# Interface edits in a nanobody against an NTF2 family protein

Target, a nuclear transport factor 2 (NTF2) family protein from Congregibacter sp.: MSNADSHLEVAKRFLNALNNNDGDEVRAVYHPDATIWHSFHPGGYQSIDDNVKTLNWMHRKLPKLSYNIVRLESLADGYLQQHVLRGEMEDGTAVELYACAICTVKDGRIHKLEEYLDPSQVAALQN

Starting nanobody (VHH): QVQLQESGGGLVQPGGSLRLSCAASGLIFSTYSASWYRQAPGKERELVATTGLMPPDIQYADSVKGRFTISRDNAKNTVSLQMNSLKPEDTAVYYCNLVYNSGRRTENYWGQGTQVTVSS

A model of the two together, with the target as the first chain:
Amino acid sequence: MSNADSHLEVAKRFLNALNNNDGDEVRAVYHPDATIWHSFHPGGYQSIDDNVKTLNWMHRKLPKLSYNIVRLESLADGYLQQHVLRGEMEDGTAVELYACAICTVKDGRIHKLEEYLDPSQVAALQN
Amino acid sequence: QVQLQESGGGLVQPGGSLRLSCAASGLIFSTYSASWYRQAPGKERELVATTGLMPPDIQYADSVKGRFTISRDNAKNTVSLQMNSLKPEDTAVYYCNLVYNSGRRTENYWGQGTQVTVSS
Repeated sequence: MSNADSHLEVAKRFLNALNNNDGDEVRAVYHPDATIWHSFHPGGYQSIDDNVKTLNWMHRKLPKLSYNIVRLESLADGYLQQHVLRGEMEDGTAVELYACAICTVKDGRIHKLEEYLDPSQVAALQN
Repeated sequence: QVQLQESGGGLVQPGGSLRLSCAASGLIFSTYSASWYRQAPGKERELVATTGLMPPDIQYADSVKGRFTISRDNAKNTVSLQMNSLKPEDTAVYYCNLVYNSGRRTENYWGQGTQVTVSS
């Protein structure tokens, strides 16, 4: 398996864990030393534990949440992923969150995750 | 014409409590991270507490953990800081800060500050 193929396998493993709300698998895909950064997060950085808790919160807010890939590309040391997170609030409000993530892969696990998204998209989730 | 208005500062004895409030207008408050900073004379401005958009995302400076509680009310466009067990070292001007960051565009707003003085 080429480095490019192995990076994309990590991306697909992570995506599957996110779609299934599988916190144990999310933790397994992260390198123990991973850093997780989001443009919208205070201070930028988030712990692995809090990343899993946020995922749980997202699934409660958006039953049938799904990540839909727009573009997935291997990079020299990881991958770039553009996606749309789609879901529907319990009251029927449709939600679409467009994001771009750049990830570094080390030892077959995510070592750095850097996510950019426009926070105006999350207004409906805040209540 | 974004406006941030802090209130609730004042003079209090050691061990006392104060509640700071920051009312925001001119923006969609629920899309901003909200923080309290403080600056004592002769010192750099430091982060006290912050709350974000997607929980859990509340963070506190080590010096205030267990004594201060940040909260936000998106319906009222306010962020508050409950300050208990106050110490002279907490004396500072406290600033409300709102940040919007999409990675492409950032907006960063500060209030005028409110004085908190802890002395006997």

Numbering is sequential along each chain, and residues belong to the nanobody unless assigned to the target. In the starting design, CDR2 lay against the target's helical residues D50, K53, T54 and W57. All three CDRs met the target's S39 to P42 loop and its largely helical stretch from D118 to Q126. All structures and outcomes were computed by structure prediction, and none was measured in an assay.

## Variant 1: G52H/Y100S/G103Y

In CDR3, Y100 hydrogen-bonded to target D118 and packed against target P119 and S120. G52 in CDR2 grazed target P42, and G103 in CDR3 grazed target S39 and Y116. The combination was predicted to be severely damaging. No reliable binding pose emerged, perhaps because the tyrosine contacts were lost or the glycine replacements crowded the interface.

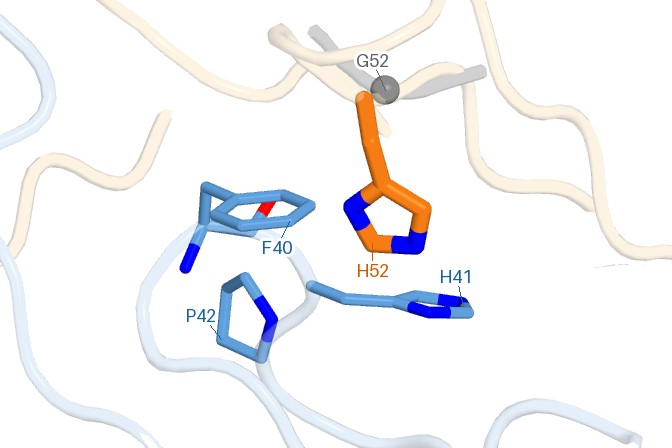
G52H near target F40, H41 and P42, with the old side chain gray, the new one orange and target residues blue. Throughout, dashed lines are the polar contacts of just the one model drawn; the description keeps to bonds found in a majority of the models.

## Variant 2: P56R

P56 in CDR2 rested on target D50, K53 and T54. Arginine was predicted to be strongly deleterious, and the nanobody could not be placed with confidence. A long, flexible cation may have been a poor substitute for a compact ring beside target K53.

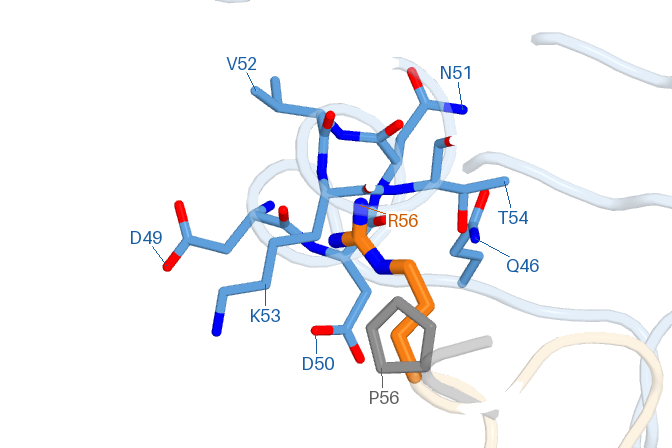
P56R, overlaid on the earlier pose, beside target D50, K53 and T54.

## Variant 3: M54L/I58T/N101S

In CDR2, M54 sat among target F40, T54, W57 and M58, while I58 had no consistent contact. N101 in CDR3 hydrogen-bonded to target S39. Together, the edits were predicted to be highly damaging. The pose became uncertain, possibly because serine could not reach as far as asparagine, though no edit was isolated.

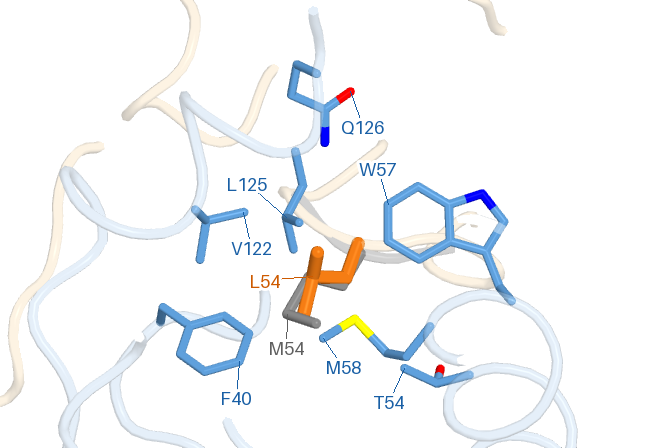
M54L among target F40, T54, W57 and M58.

## Variant 4: P56Q

Glutamine replaced the proline lying against target D50, K53 and T54. It was predicted to be severely deleterious and gave no dependable pose. Since glutamine is uncharged, loss of proline's ring packing or rigidity explained both P56 results better than charge did.

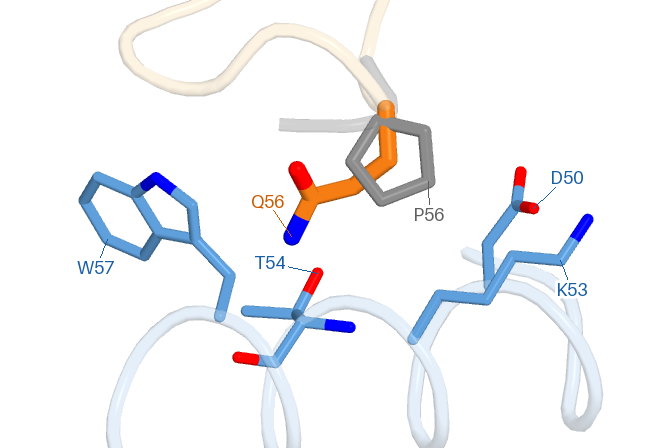
P56Q, overlaid on the earlier pose, with target D50, K53, T54 and W57.

## Variant 5: T31Q/L53F/Y100W

T31 in CDR1 and Y100 both touched target P119 and S120. L53 in CDR2 contacted target P119 and V122, and its backbone hydrogen-bonded to target Q126. Enlarging all three was predicted to be strongly damaging. The complex was left poorly defined, plausibly through crowding around target P119 or loss of Y100's bond to target D118.

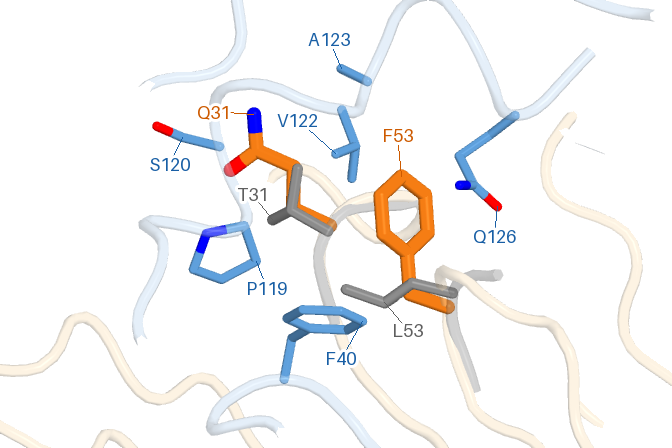
L53F and T31Q, overlaid on the earlier pose, near target P119, S120 and V122.

## Variant 6: S33L/Q59F/G103L

S33 in CDR1 and Q59 in CDR2 hydrogen-bonded to the target backbone at F40 and P42, respectively, while G103 skimmed target S39 and Y116. This variant was predicted to be beneficial and became the current lead.

L33 packed against target H41 and L103 against target Y116, whereas F59 found no stable partner. L53 reached target F40, D57 bonded to target H41, and N101 bonded to the backbone of target F40. T50, N101 and S102 lost some packing. Leucines covering the target's rings may have outweighed the lost contacts.

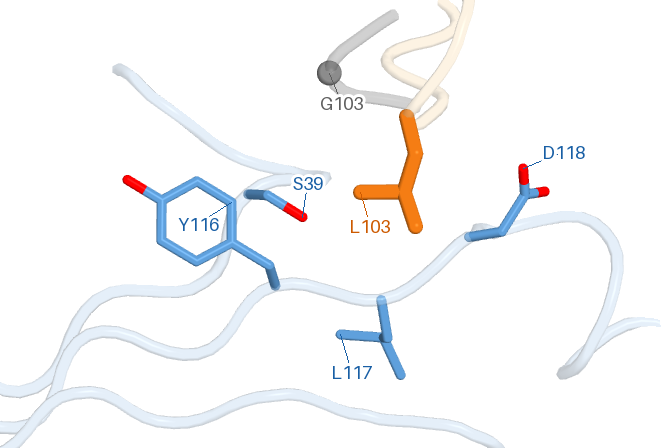
G103L near target S39 and Y116, with the old binder overlaid on the new pose.

## Variant 7: L53W/Y100K/N101D

In the current lead, L53 touched target F40, P119 and V122, Y100 bonded to target D118, and N101 engaged target F40 and P42. The three edits were predicted to be highly deleterious. Without a trustworthy pose, the bulk of tryptophan and the two new charges all remained possible causes.

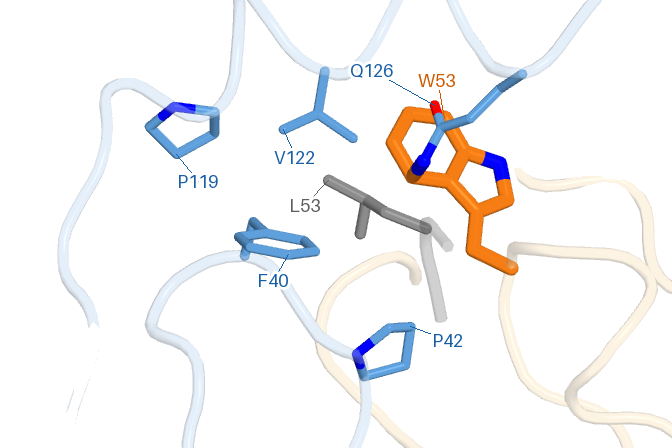
L53W beside target F40, P119 and V122.

## Variant 8: F59Q

F59, which had no persistent contact, reverted to glutamine. The reversion was predicted to be damaging, so phenylalanine stayed. Q59 hydrogen-bonded to target H41 and the backbone of target P42, and T50 regained its packing on target P42. However, L33 and D57 both lost hold of target H41, suggesting that glutamine displaced a better arrangement around this histidine.

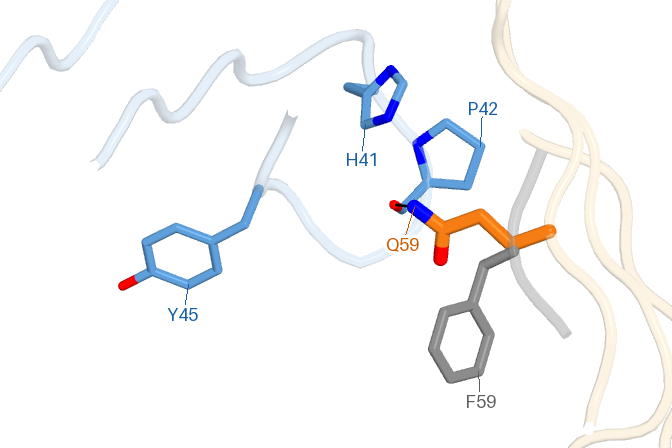
F59Q with target H41, P42 and Y45.

## Variant 9: L33S/M54L/P56Y

L33 lay on target H41, M54 among target F40, T54, W57, M58 and V122, and P56 against target D50 and K53. Predicted to be advantageous, this variant took over as the current lead.

S33 recovered its bond to the backbone of target F40, and L54 packed against target T54, W57 and V122. Y56 kept proline's contacts and added a backbone hydrogen bond to target Q46. L47 reached target G43, while Y100 lost its bond to target D118 and N101 shifted from target F40 to S39. Tyrosine's ring may have supplied packing that arginine and glutamine could not. M54L was evidently tolerated here, so it need not have caused the result in variant 3.

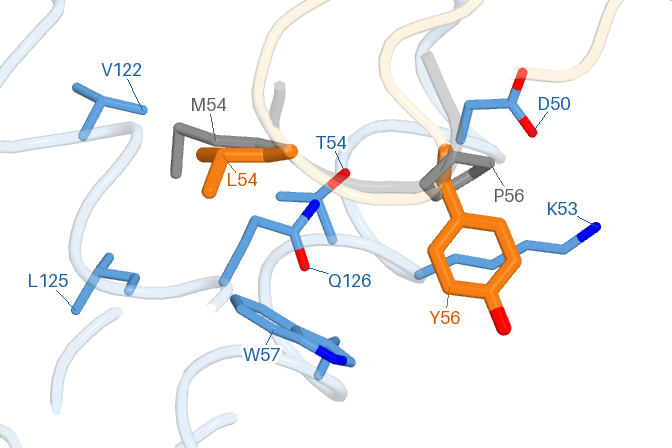
M54L and P56Y against target D50, K53, T54, W57 and V122.

## Variant 10: S33P/L54D/N101P

S33 and N101 bonded to the target backbone at F40 and S39, and L54 contacted target T54, W57 and V122. Their replacement was predicted to be severely damaging, with no credible pose. Proline lacks side-chain hydrogen bonding and aspartate is costly to bury in a nonpolar patch, so any of the edits could have contributed.

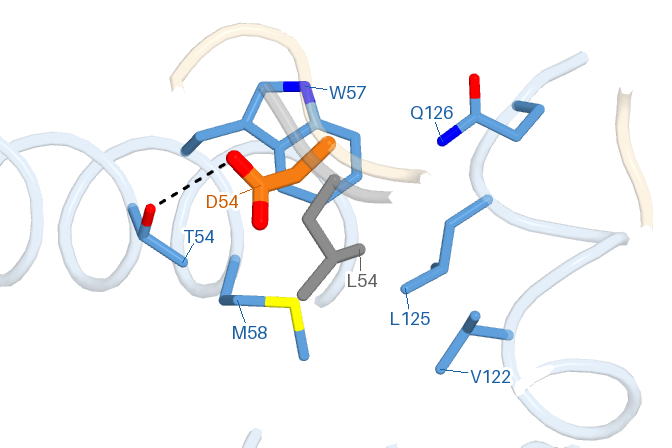
L54D among target T54, W57, V122 and L125.

## Variant 11: G52A/Y56W/D57L

G52 lightly touched target F40 and H41, Y56 engaged target Q46, D50 and K53, and D57 leaned on target H41. This set was predicted to be strongly deleterious. The nanobody had no well-defined placement, perhaps reflecting added bulk in CDR2 or loss of a polar partner for target H41.

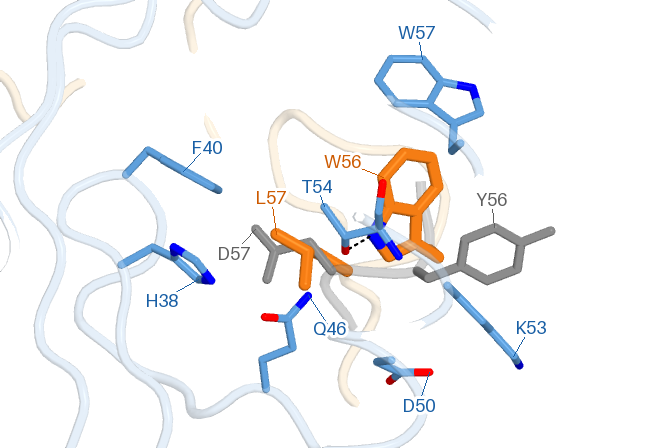
Y56W and D57L near target F40, Q46, D50 and K53.

## Variant 12: F59Q

F59, now packed against target G44 and Y45, was again changed to glutamine. This time the edit was predicted to be beneficial and entered the current lead.

Q59 kept both contacts and hydrogen-bonded to the backbone of target Y45. T50 and the G52 backbone gained bonds to target H41, and T31 packed against target P119, although S33 lost its bond to target F40 and L47 left target G43. The edits of variant 9 had apparently repositioned residue 59, so that glutamine no longer competed for target H41.

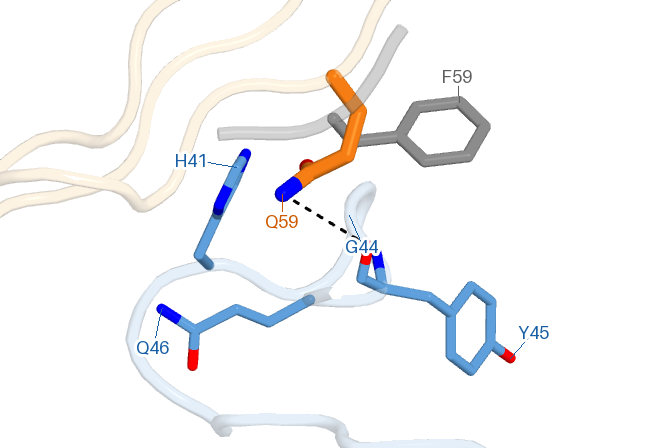
F59Q alongside target H41, G44, Y45 and Q46.

## Variant 13: S30G/L53V/L54I

S30 in CDR1 brushed target A123, L53 packed against target F40, P119 and V122, and L54 against target T54, W57, V122 and L125. The variant was predicted to be deleterious and was not kept. V53 lost target V122, and I54 turned toward target H38 and F40, retaining only target T54. G30 grazed target Q126. The β-branched side chains probably fitted the hydrophobic patch less well, a cost that new hydrogen bonds from N74 and Y100 did not appear to repay.

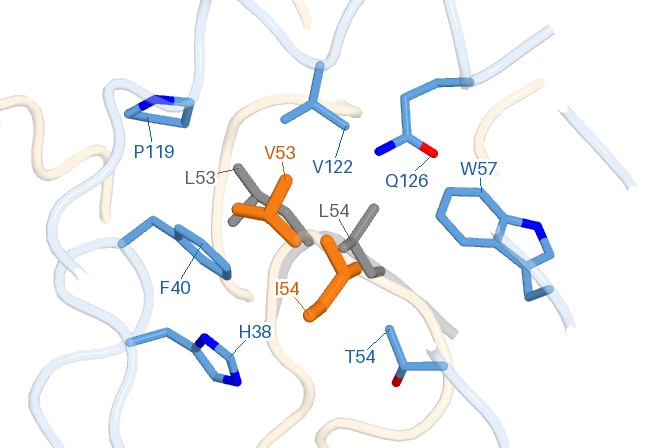
L54I and L53V with target H38, F40, W57, P119 and V122.

## Variant 14: S30A/P55I/S102K

P55 lay on target W57, with its backbone bonded to target T54. S102 contacted target P119, and S30 only just reached target A123. These edits were predicted to be highly damaging. No convincing pose remained, possibly because proline had shaped the CDR2 turn, though its effect was not isolated.

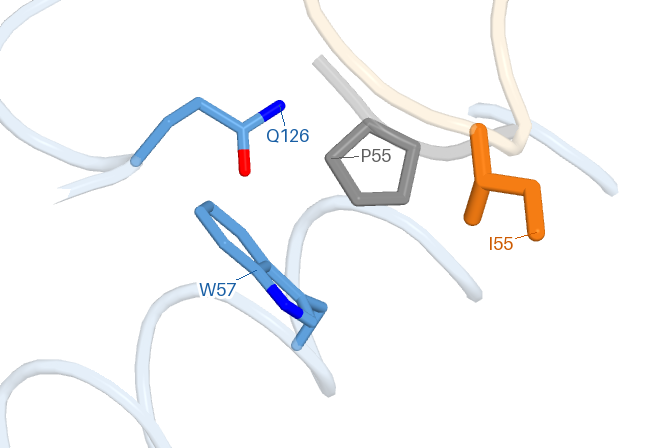
P55I, overlaid on the earlier pose, near target W57 and Q126.

## Variant 15: Y56G

Y56 packed against target D50 and K53 and bonded through its backbone to target Q46. Removing its side chain was predicted to be strongly deleterious. G56 lost these contacts and merely grazed target W57, suggesting that the ring had both provided packing and held the backbone in place.

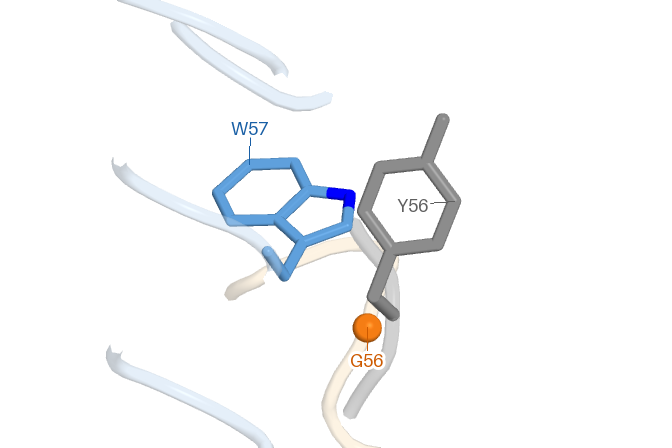
Y56G and target W57, with the old binder overlaid on the new pose.

## The design carrying M54L/P56Y/G103L

Variant 12 was the best design overall, and its net edits, M54L/P56Y/G103L, were together predicted to be highly advantageous over the start. Positions 33 and 59 had returned to their original residues.

Final sequence: QVQLQESGGGLVQPGGSLRLSCAASGLIFSTYSASWYRQAPGKERELVATTGLLPYDIQYADSVKGRFTISRDNAKNTVSLQMNSLKPEDTAVYYCNLVYNSLRRTENYWGQGTQVTVSS

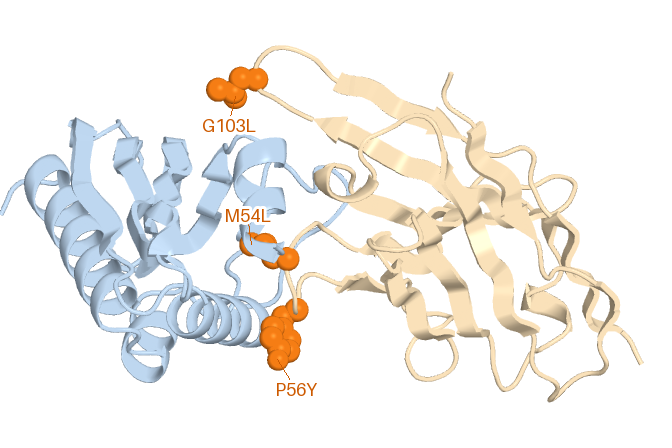
The final complex, with the target pale blue, the binder pale orange and side chains that differ from the start as orange spheres.

## What the predictions favored

The predictions favored an interface carried by CDR2. Leucines at 53 and 54 covered the target's hydrophobic F40, W57, P119, V122 and L125, with P55 resting on target W57. Position 56 suited a tyrosine or proline ring against target D50 and K53. T50, the G52 backbone and D57 offered hydrogen bonds to target H41, and glutamine at 59 was preferred once it could reach the backbone of target Y45. In CDR3, Y100 packed against target P119, N101 bonded to the backbone of target S39, and a hydrophobic L103 met target Y116.

The clearest edits to avoid were arginine, glutamine and glycine at 56, each predicted to be strongly damaging alone. Aromatic residues at 53, β-branching at 53 and 54, charge at 54, and replacement of G52, P55, D57, Y100 or N101 were disfavored only in combinations, as was tryptophan at 56, so those warnings were less certain. Extra hydrogen bonds were not favored when they came at the expense of the leucine packing at 53 and 54 or of the contacts around target H41.